# A minibinder against a Ktedonobacterales four-helix bundle

The target is a four-helix bundle protein from a Ktedonobacterales bacterium, and the sequence shown may be a single domain of it.

Target sequence: MMRESPLFVKLFAFVTWVIPLTTKFPRAQRFVVAEALQRVTLATHEAAIRAGHAKEAAIIATSLDDVALNLALTRFYVRLAHQLALITVQQYEYASQSLTEVGRLLEAWRRVNATKQAVSGGATA

The site is largely helical and hydrophobic. One stretch of the target contributes Q29, R30, V32 and V33. Another runs from A68 and L69 through A72, L73, F76, Y77 and L80 to L84, with L86 in the following loop. The binder, 65 residues long, lays two helices across this surface.

Starting binder: HNNGDKLRDAIRLAQLLAKFKRLLGQAHGVIREIVAKGASRELNEALDSVTRQLVETFAQMEAIN

Backbone model:
Amino acid sequence: MMRESPLFVKLFAFVTWVIPLTTKFPRAQRFVVAEALQRVTLATHEAAIRAGHAKEAAIIATSLDDVALNLALTRFYVRLAHQLALITVQQYEYASQSLTEVGRLLEAWRRVNATKQAVSGGATA
Amino acid sequence: HNNGDKLRDAIRLAQLLAKFKRLLGQAHGVIREIVAKGASRELNEALDSVTRQLVETFAQMEAIN
């Protein structure tokens, strides 16, 4: 998938929304959560970029596994931030909807790539 | 306005923050297992337990600061 794909567009929109939001967490303990959310969100984005530039289905699969892990971590920190009253319910709902859509697109990409691996003889039964 | 009390609070806050960071590490480990192996009752319970401890530890830090 290219960077202009729907997955990349949705993920980049989330990144550009969440980063400024988390800079408003002023206390040390709040900064720990903000920094962690920023880190896993950026890691998700970077893994998606690597998947989009990779040529081999096996390398794409590894990069998409990284997207899946960092997306799950991002969802965890969004939920935690809400439970800690660092974001509003409206912000939580927006983030949850955004990350669910990214997840749907990720799974579609993984299915397409798994088909490529099966055709290339890299897949197992 | 006791400087000793402020130092005690700072030390306790640092200790709680270290605990909070360790709990985050535990949450990452559980989430890695969920992603790799799929969810299970045991893994969901572990994540819930760590999350409750995160919330409690955070509340203790907020009460100081």

All structures and effects on binding described here come from computation, not experiment. Each step mutates the baseline, the best design up to that point, and is compared with it.

## I31W/F58L

Binder I31, on helix 1, rests against target A72, L73 and F76, while binder F58, on helix 2, meets target Q29, R30, L84 and L86. With I31W/F58L, predicted binding is far weaker, and the pair is discarded.

W31 keeps the same partners, but L58 no longer reaches target L86. Binder L54 gains target F76, while binder L17, K21 and N65 lose their links to target Q29, V32 and R27, respectively. Crowding at 31, lost bulk at 58, or both may be responsible.

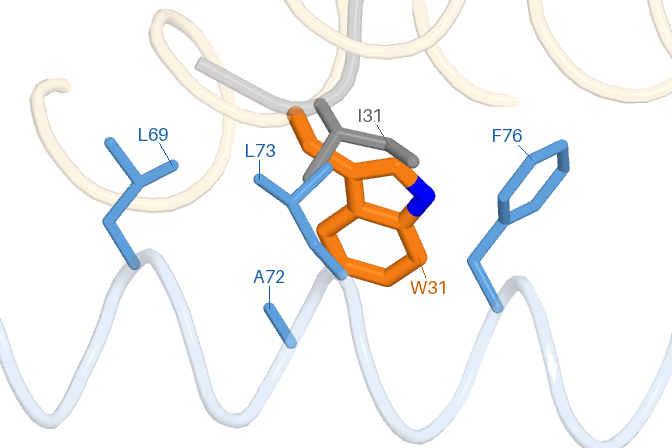
I31W beside target L69, A72, L73 and F76, with the old side chain gray, the new one orange and the target's residues blue. These views use one predicted model apiece and draw its polar contacts as dashes; only those that persist from model to model count as bonds in the text.

## V35A

V35A shortens a helix 1 side chain that lies against target L69. Computed binding is about the same, so valine stays. Alanine only grazes the leucine, which suggests that this contact contributes little.

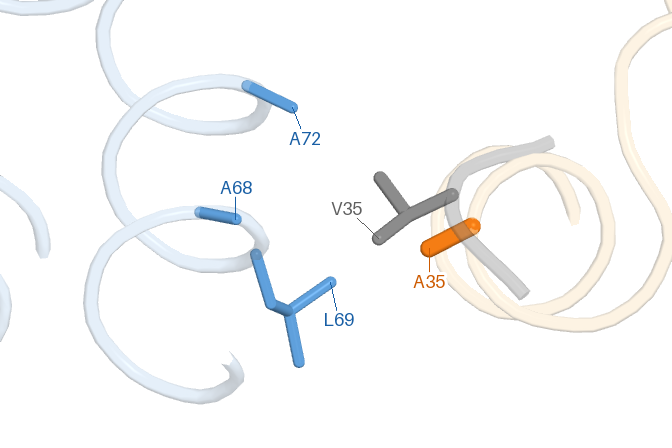
V35A with target A68, L69 and A72.

## R32Y

Binder R32 also leans on target L69, and R32Y exchanges it for an aromatic residue. Predicted affinity hardly moves, and the baseline stands. Tyrosine keeps the contact, its ring probably serving as well as the hydrocarbon stem of arginine.

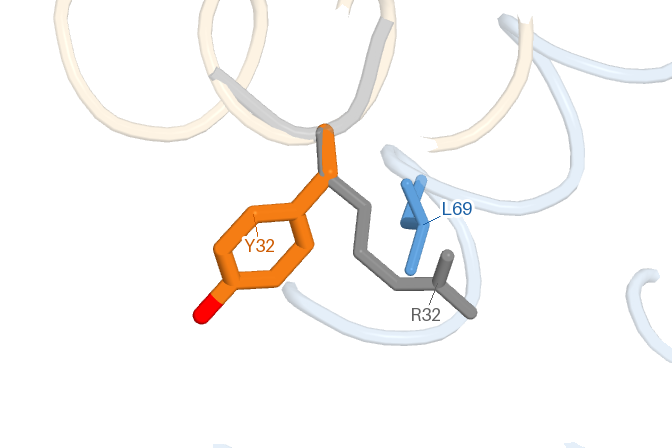
R32Y next to target L69.

## F58W

F58W enlarges the binder ring that sits among target Q29, R30, L84 and L86. The mutant is predicted to bind more tightly and becomes the baseline.

Tryptophan retains these neighbors and also reaches target V33. Its broader ring likely buries more of the nonpolar surface between the two stretches of the site.

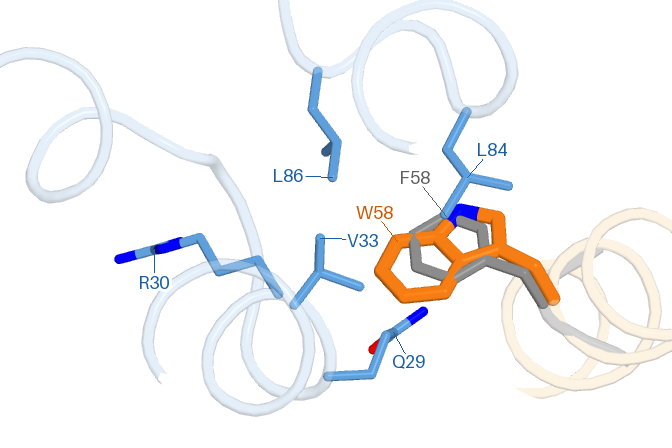
F58W among target Q29, R30, V33, L84 and L86.

## V35K

In the new baseline, binder V35 touches target A68 and L69. V35K puts a long, charged side chain there. Computed binding goes down, and valine is retained.

Lysine keeps both neighbors and extends to target A72, but none of these side chains can offset its charge. Since alanine was tolerated, the likely cost is placing a charge against a nonpolar patch.

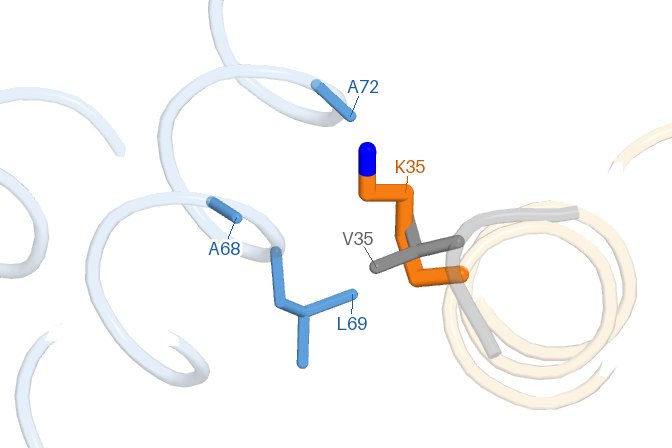
V35K with target A68, L69 and A72.

## L24V/L54Y

Binder L24, on helix 1, contacts target Y77, and binder L54, on helix 2, contacts target F76 and L80. L24V/L54Y is computed to be strongly unfavorable and is dropped.

The mutant cannot be placed reliably on the target, so its contacts are unknown. A shorter, β-branched residue at 24 or a larger, more polar one at 54 could each spoil the fit.

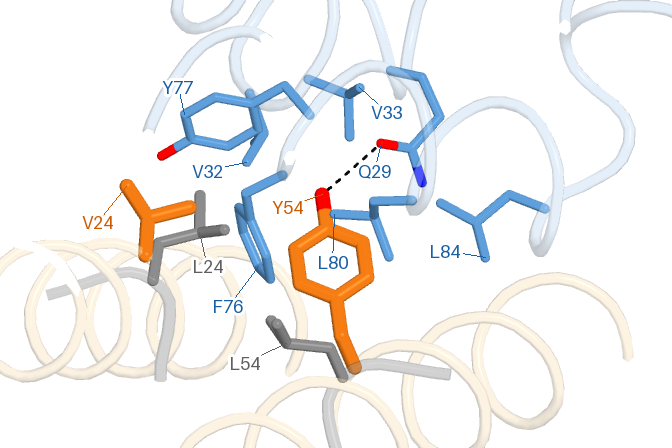
L24V and L54Y with target Q29, V32, V33, F76, Y77, L80 and L84.

## L47V

L47V trims a helix 2 residue that lies against target F76. Predicted binding is essentially unchanged, and leucine remains. Valine just brushes the ring, so close packing from this position appears dispensable.

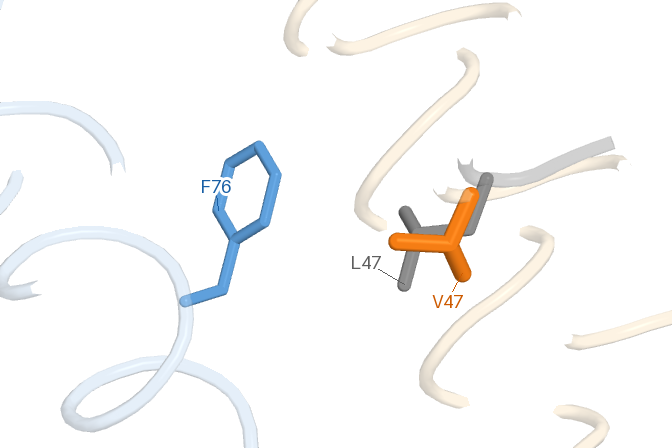
L47V beside target F76.

## N65V

The binder's C-terminal residue, N65, forms a hydrogen bond with target Q29. N65V leaves predicted affinity about where it was and is not adopted. Valine gives up the bond and only skims target R27 and Q29. A hydrogen bond at an exposed chain end competes with water and is probably worth little.

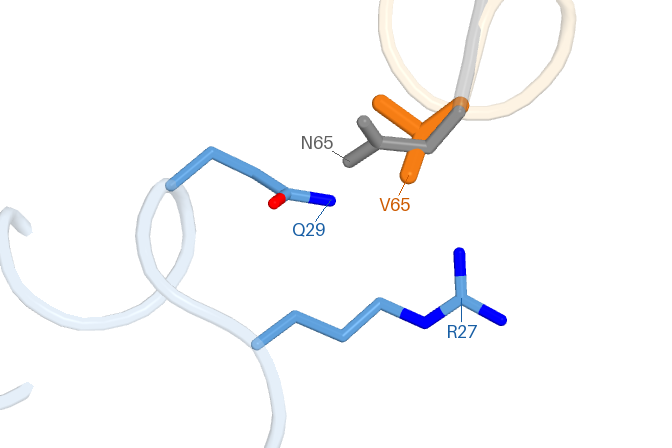
N65V near target R27 and Q29.

## R41P/E62L

Binder R41, near the start of helix 2, has no lasting contact with the target. Binder E62, at the other end, hydrogen-bonds to target Q29. With R41P/E62L, predicted affinity increases, and both mutations join F58W in the baseline.

P41 also stays off the target, and L62 loses the hydrogen bond, touching Q29 only lightly. The contacts therefore do not explain the gain. Proline may steady the start of the helix, or leucine may favor helical structure at its end, but neither is tested alone.

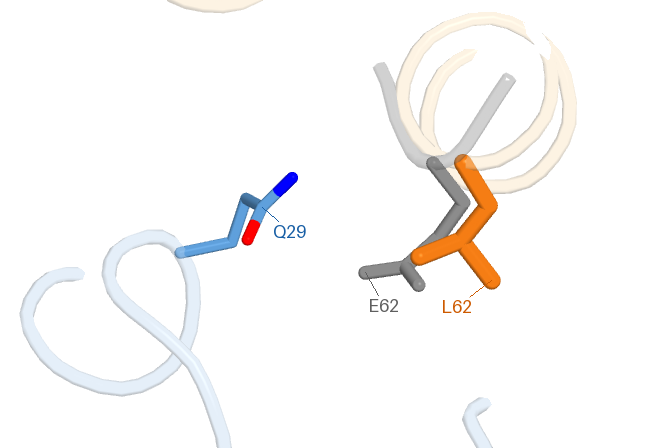
E62L beside target Q29.

## Q60M

Q60M replaces a polar helix 2 residue that does not engage the target. Computed binding holds level, and the baseline is kept. Methionine finds no partner either. Binder V55 picks up a contact with target L84, without evident benefit.

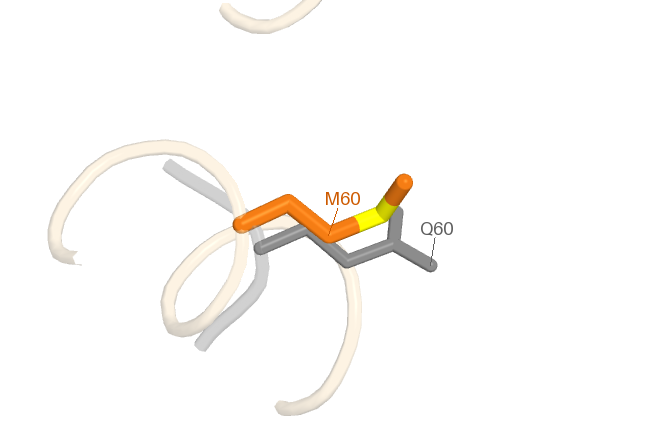
Q60M, with no target residue close enough to draw.

## A36S

Binder A36 lies late in helix 1, away from the target, and A36S adds a hydroxyl group to it. The mutation is computed to be neutral and is left out. Serine likewise makes no contact, although binder V55 again meets target L84.

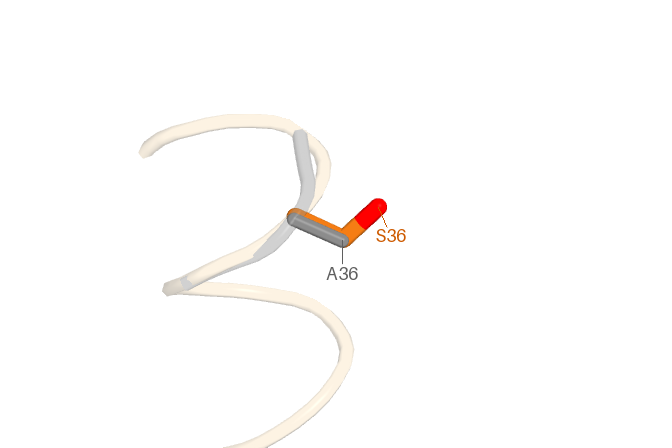
A36S, with no target residue within drawing range.

## W58V

Binder W58 now touches target Q29, V33, L84 and L86. W58V substitutes a small, branched side chain. Predicted affinity decreases, so tryptophan stays.

Valine reaches only target L84, and binder K21 loses its contact with target V32. Together with F58W, this suggests that the position needs enough bulk to span the site, and that hydrophobicity alone is insufficient.

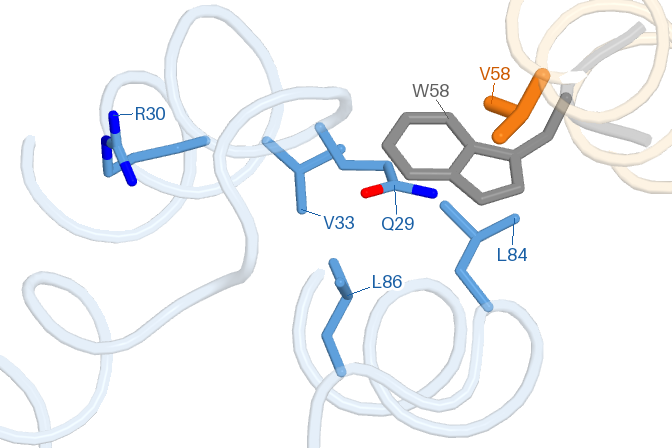
W58V among target Q29, R30, V33, L84 and L86.

## F20Y/I31L

On helix 1, binder F20 contacts target V32, V33 and L84, and binder I31 contacts target A72, L73 and F76. The F20Y/I31L mutant is predicted to bind much more weakly and is set aside.

Y20 loses target L84, L31 loses target A72, and binder K21 parts from target V32. Both mutations look conservative, yet a hydroxyl can be costly among nonpolar groups, and moving a methyl branch can spoil a snug fit. Their shares of the loss cannot be separated.

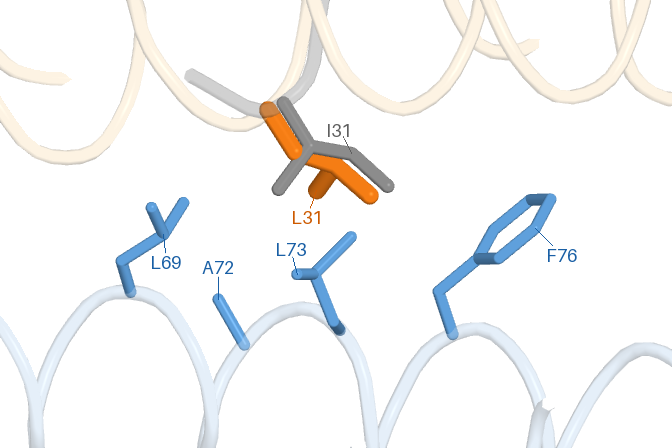
I31L with target L69, A72, L73 and F76.

## V30I

V30I adds a carbon to a binder residue on helix 1 that makes no regular contact with the target. Predicted binding is much as before, and valine is kept. Isoleucine also stays clear of the target. The contact between binder V55 and target L84 returns, apparently a marginal one that comes and goes.

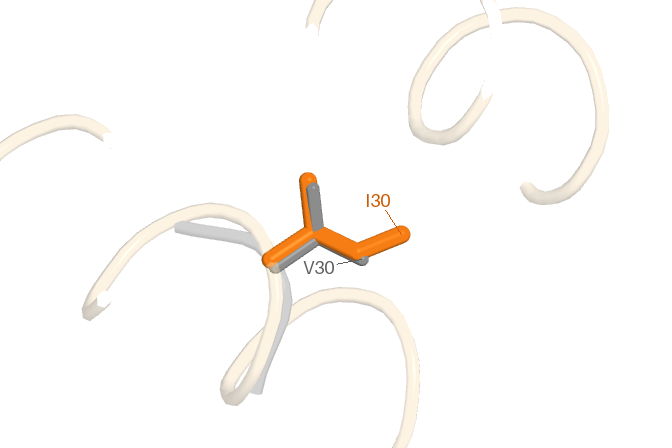
V30I, with no target residue near enough to show.

## L24Y/H28I

Binder L24 lies against target Y77. One turn along, binder H28 touches target L73 and Y77 and hydrogen-bonds to the tyrosine. With L24Y/H28I, computed binding goes down sharply, and neither mutation is carried forward.

Y24 keeps target Y77 and adds target V32 and A36, whereas I28 retains only target L73, losing the hydrogen bond. Binder V55 gains target L84, and binder K21 loses target V32. The missing bond may be costly, or the larger ring at 24 may displace the helix. In either case, the new contacts do not compensate.

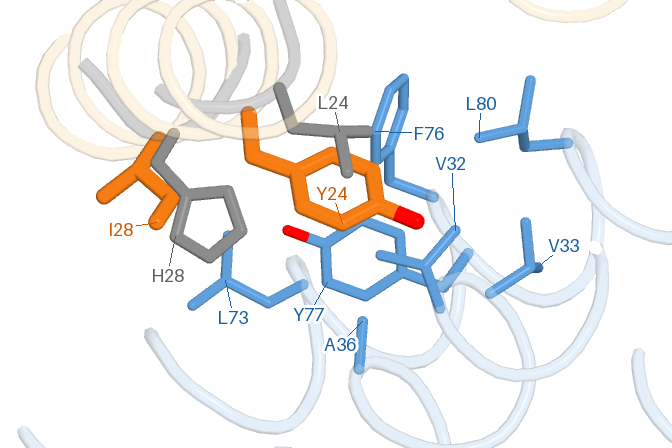
L24Y and H28I with target V32, V33, A36, L73, F76, Y77 and L80.

## K37S

K37S removes a positive charge from the end of the binder's helix 1, where lysine has no target partner. Predicted affinity is little affected, and the baseline stands. Serine has no partner either, so this charge seems unimportant to recognition.

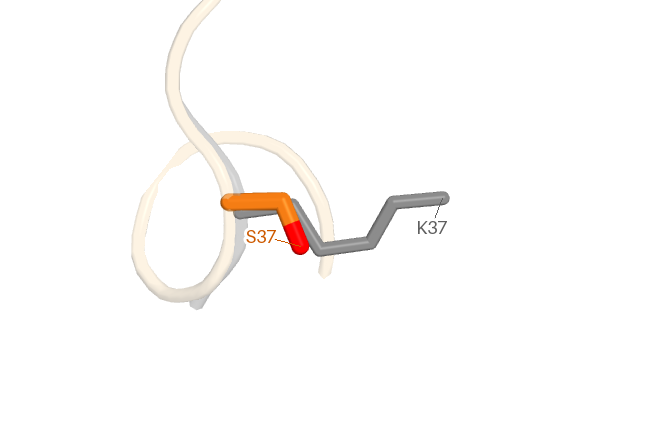
K37S, with no target residue close enough to appear.

## D48N

Binder D48, on helix 2, forms no persistent contact with the target, and D48N neutralizes it. Computed binding shows no real change, so aspartate remains. Asparagine is equally unengaged. Target R79 is nearby, but the result gives no sign of a useful salt bridge.

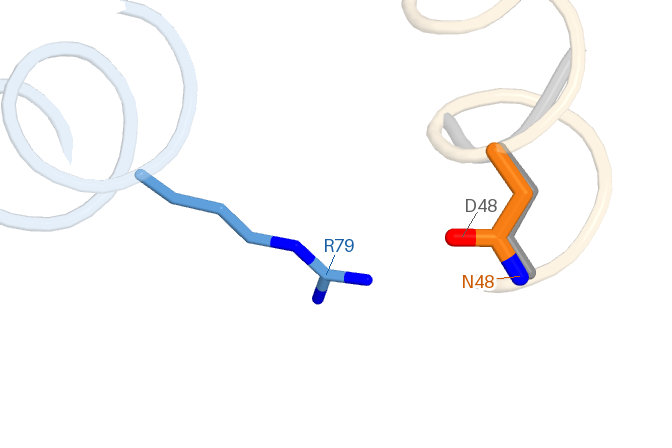
D48N near target R79.

## L47I

L47I shifts the branch point of the binder leucine that touches target F76. The mutant is predicted to bind about as tightly and is not taken up. Isoleucine preserves the contact. As with valine, the exact shape of this aliphatic side chain seems to matter little.

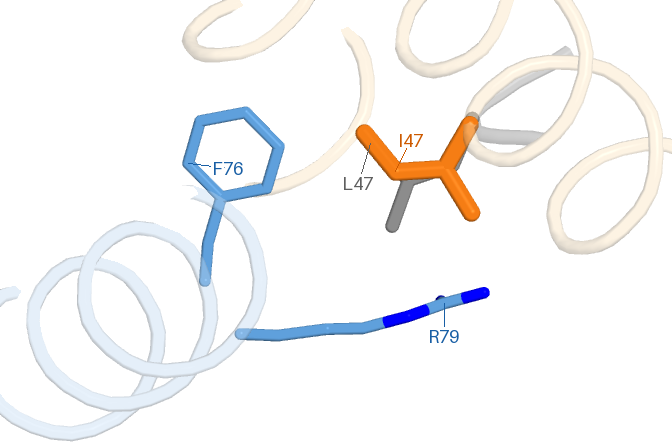
L47I with target F76 and R79.

## The resulting design: R41P/F58W/E62L

The best design overall carries R41P/F58W/E62L. Its predicted binding is stronger than that of the starting binder, and its interface is modelled with confidence.

Final binder: HNNGDKLRDAIRLAQLLAKFKRLLGQAHGVIREIVAKGASPELNEALDSVTRQLVETWAQMLAIN

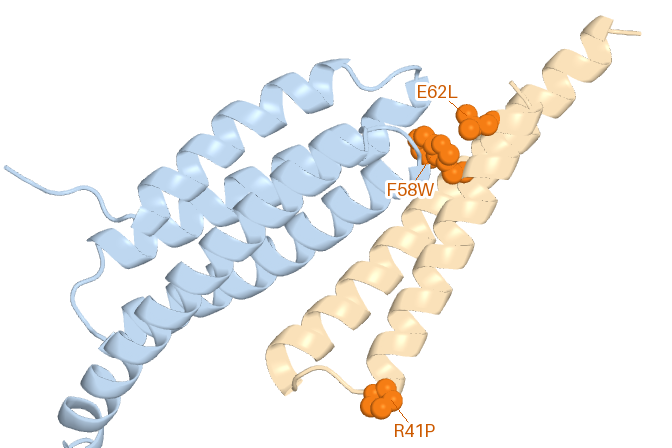
The whole final complex, with the target pale blue, the binder pale orange and the side chains that differ from the start as orange spheres.

## What the predictions favor

The clearest preference is for a large aromatic residue at binder position 58, reaching target Q29, V33, L84 and L86. In predicted binding, tryptophan surpasses phenylalanine, and valine falls short of tryptophan. The models also favor P41 and L62, though only as a pair and for uncertain reasons.

The rest of the interface appears to rely on closely fitted, mostly hydrophobic side chains. Binder F20 covers target V32, V33 and L84, while binder L24 and H28 meet target Y77, the histidine supplying a hydrogen bond. Binder I31 fits against target A72, L73 and F76, and binder L54 against target L80. The predictions favor keeping these residues, with the caveat that each was changed only in a double mutant. The combinations to avoid are I31W/F58L, L24V/L54Y, F20Y/I31L and L24Y/H28I.

The margins are more permissive. Binder position 32 accepts arginine or tyrosine, 47 accepts leucine, isoleucine or valine, and 65 can do without its hydrogen bond. Position 35 is best kept small and nonpolar, since lysine there weakens predicted binding. The mutations tried at binder positions 30, 36, 37, 48 and 60, which lie off the interface, are computed to make little difference.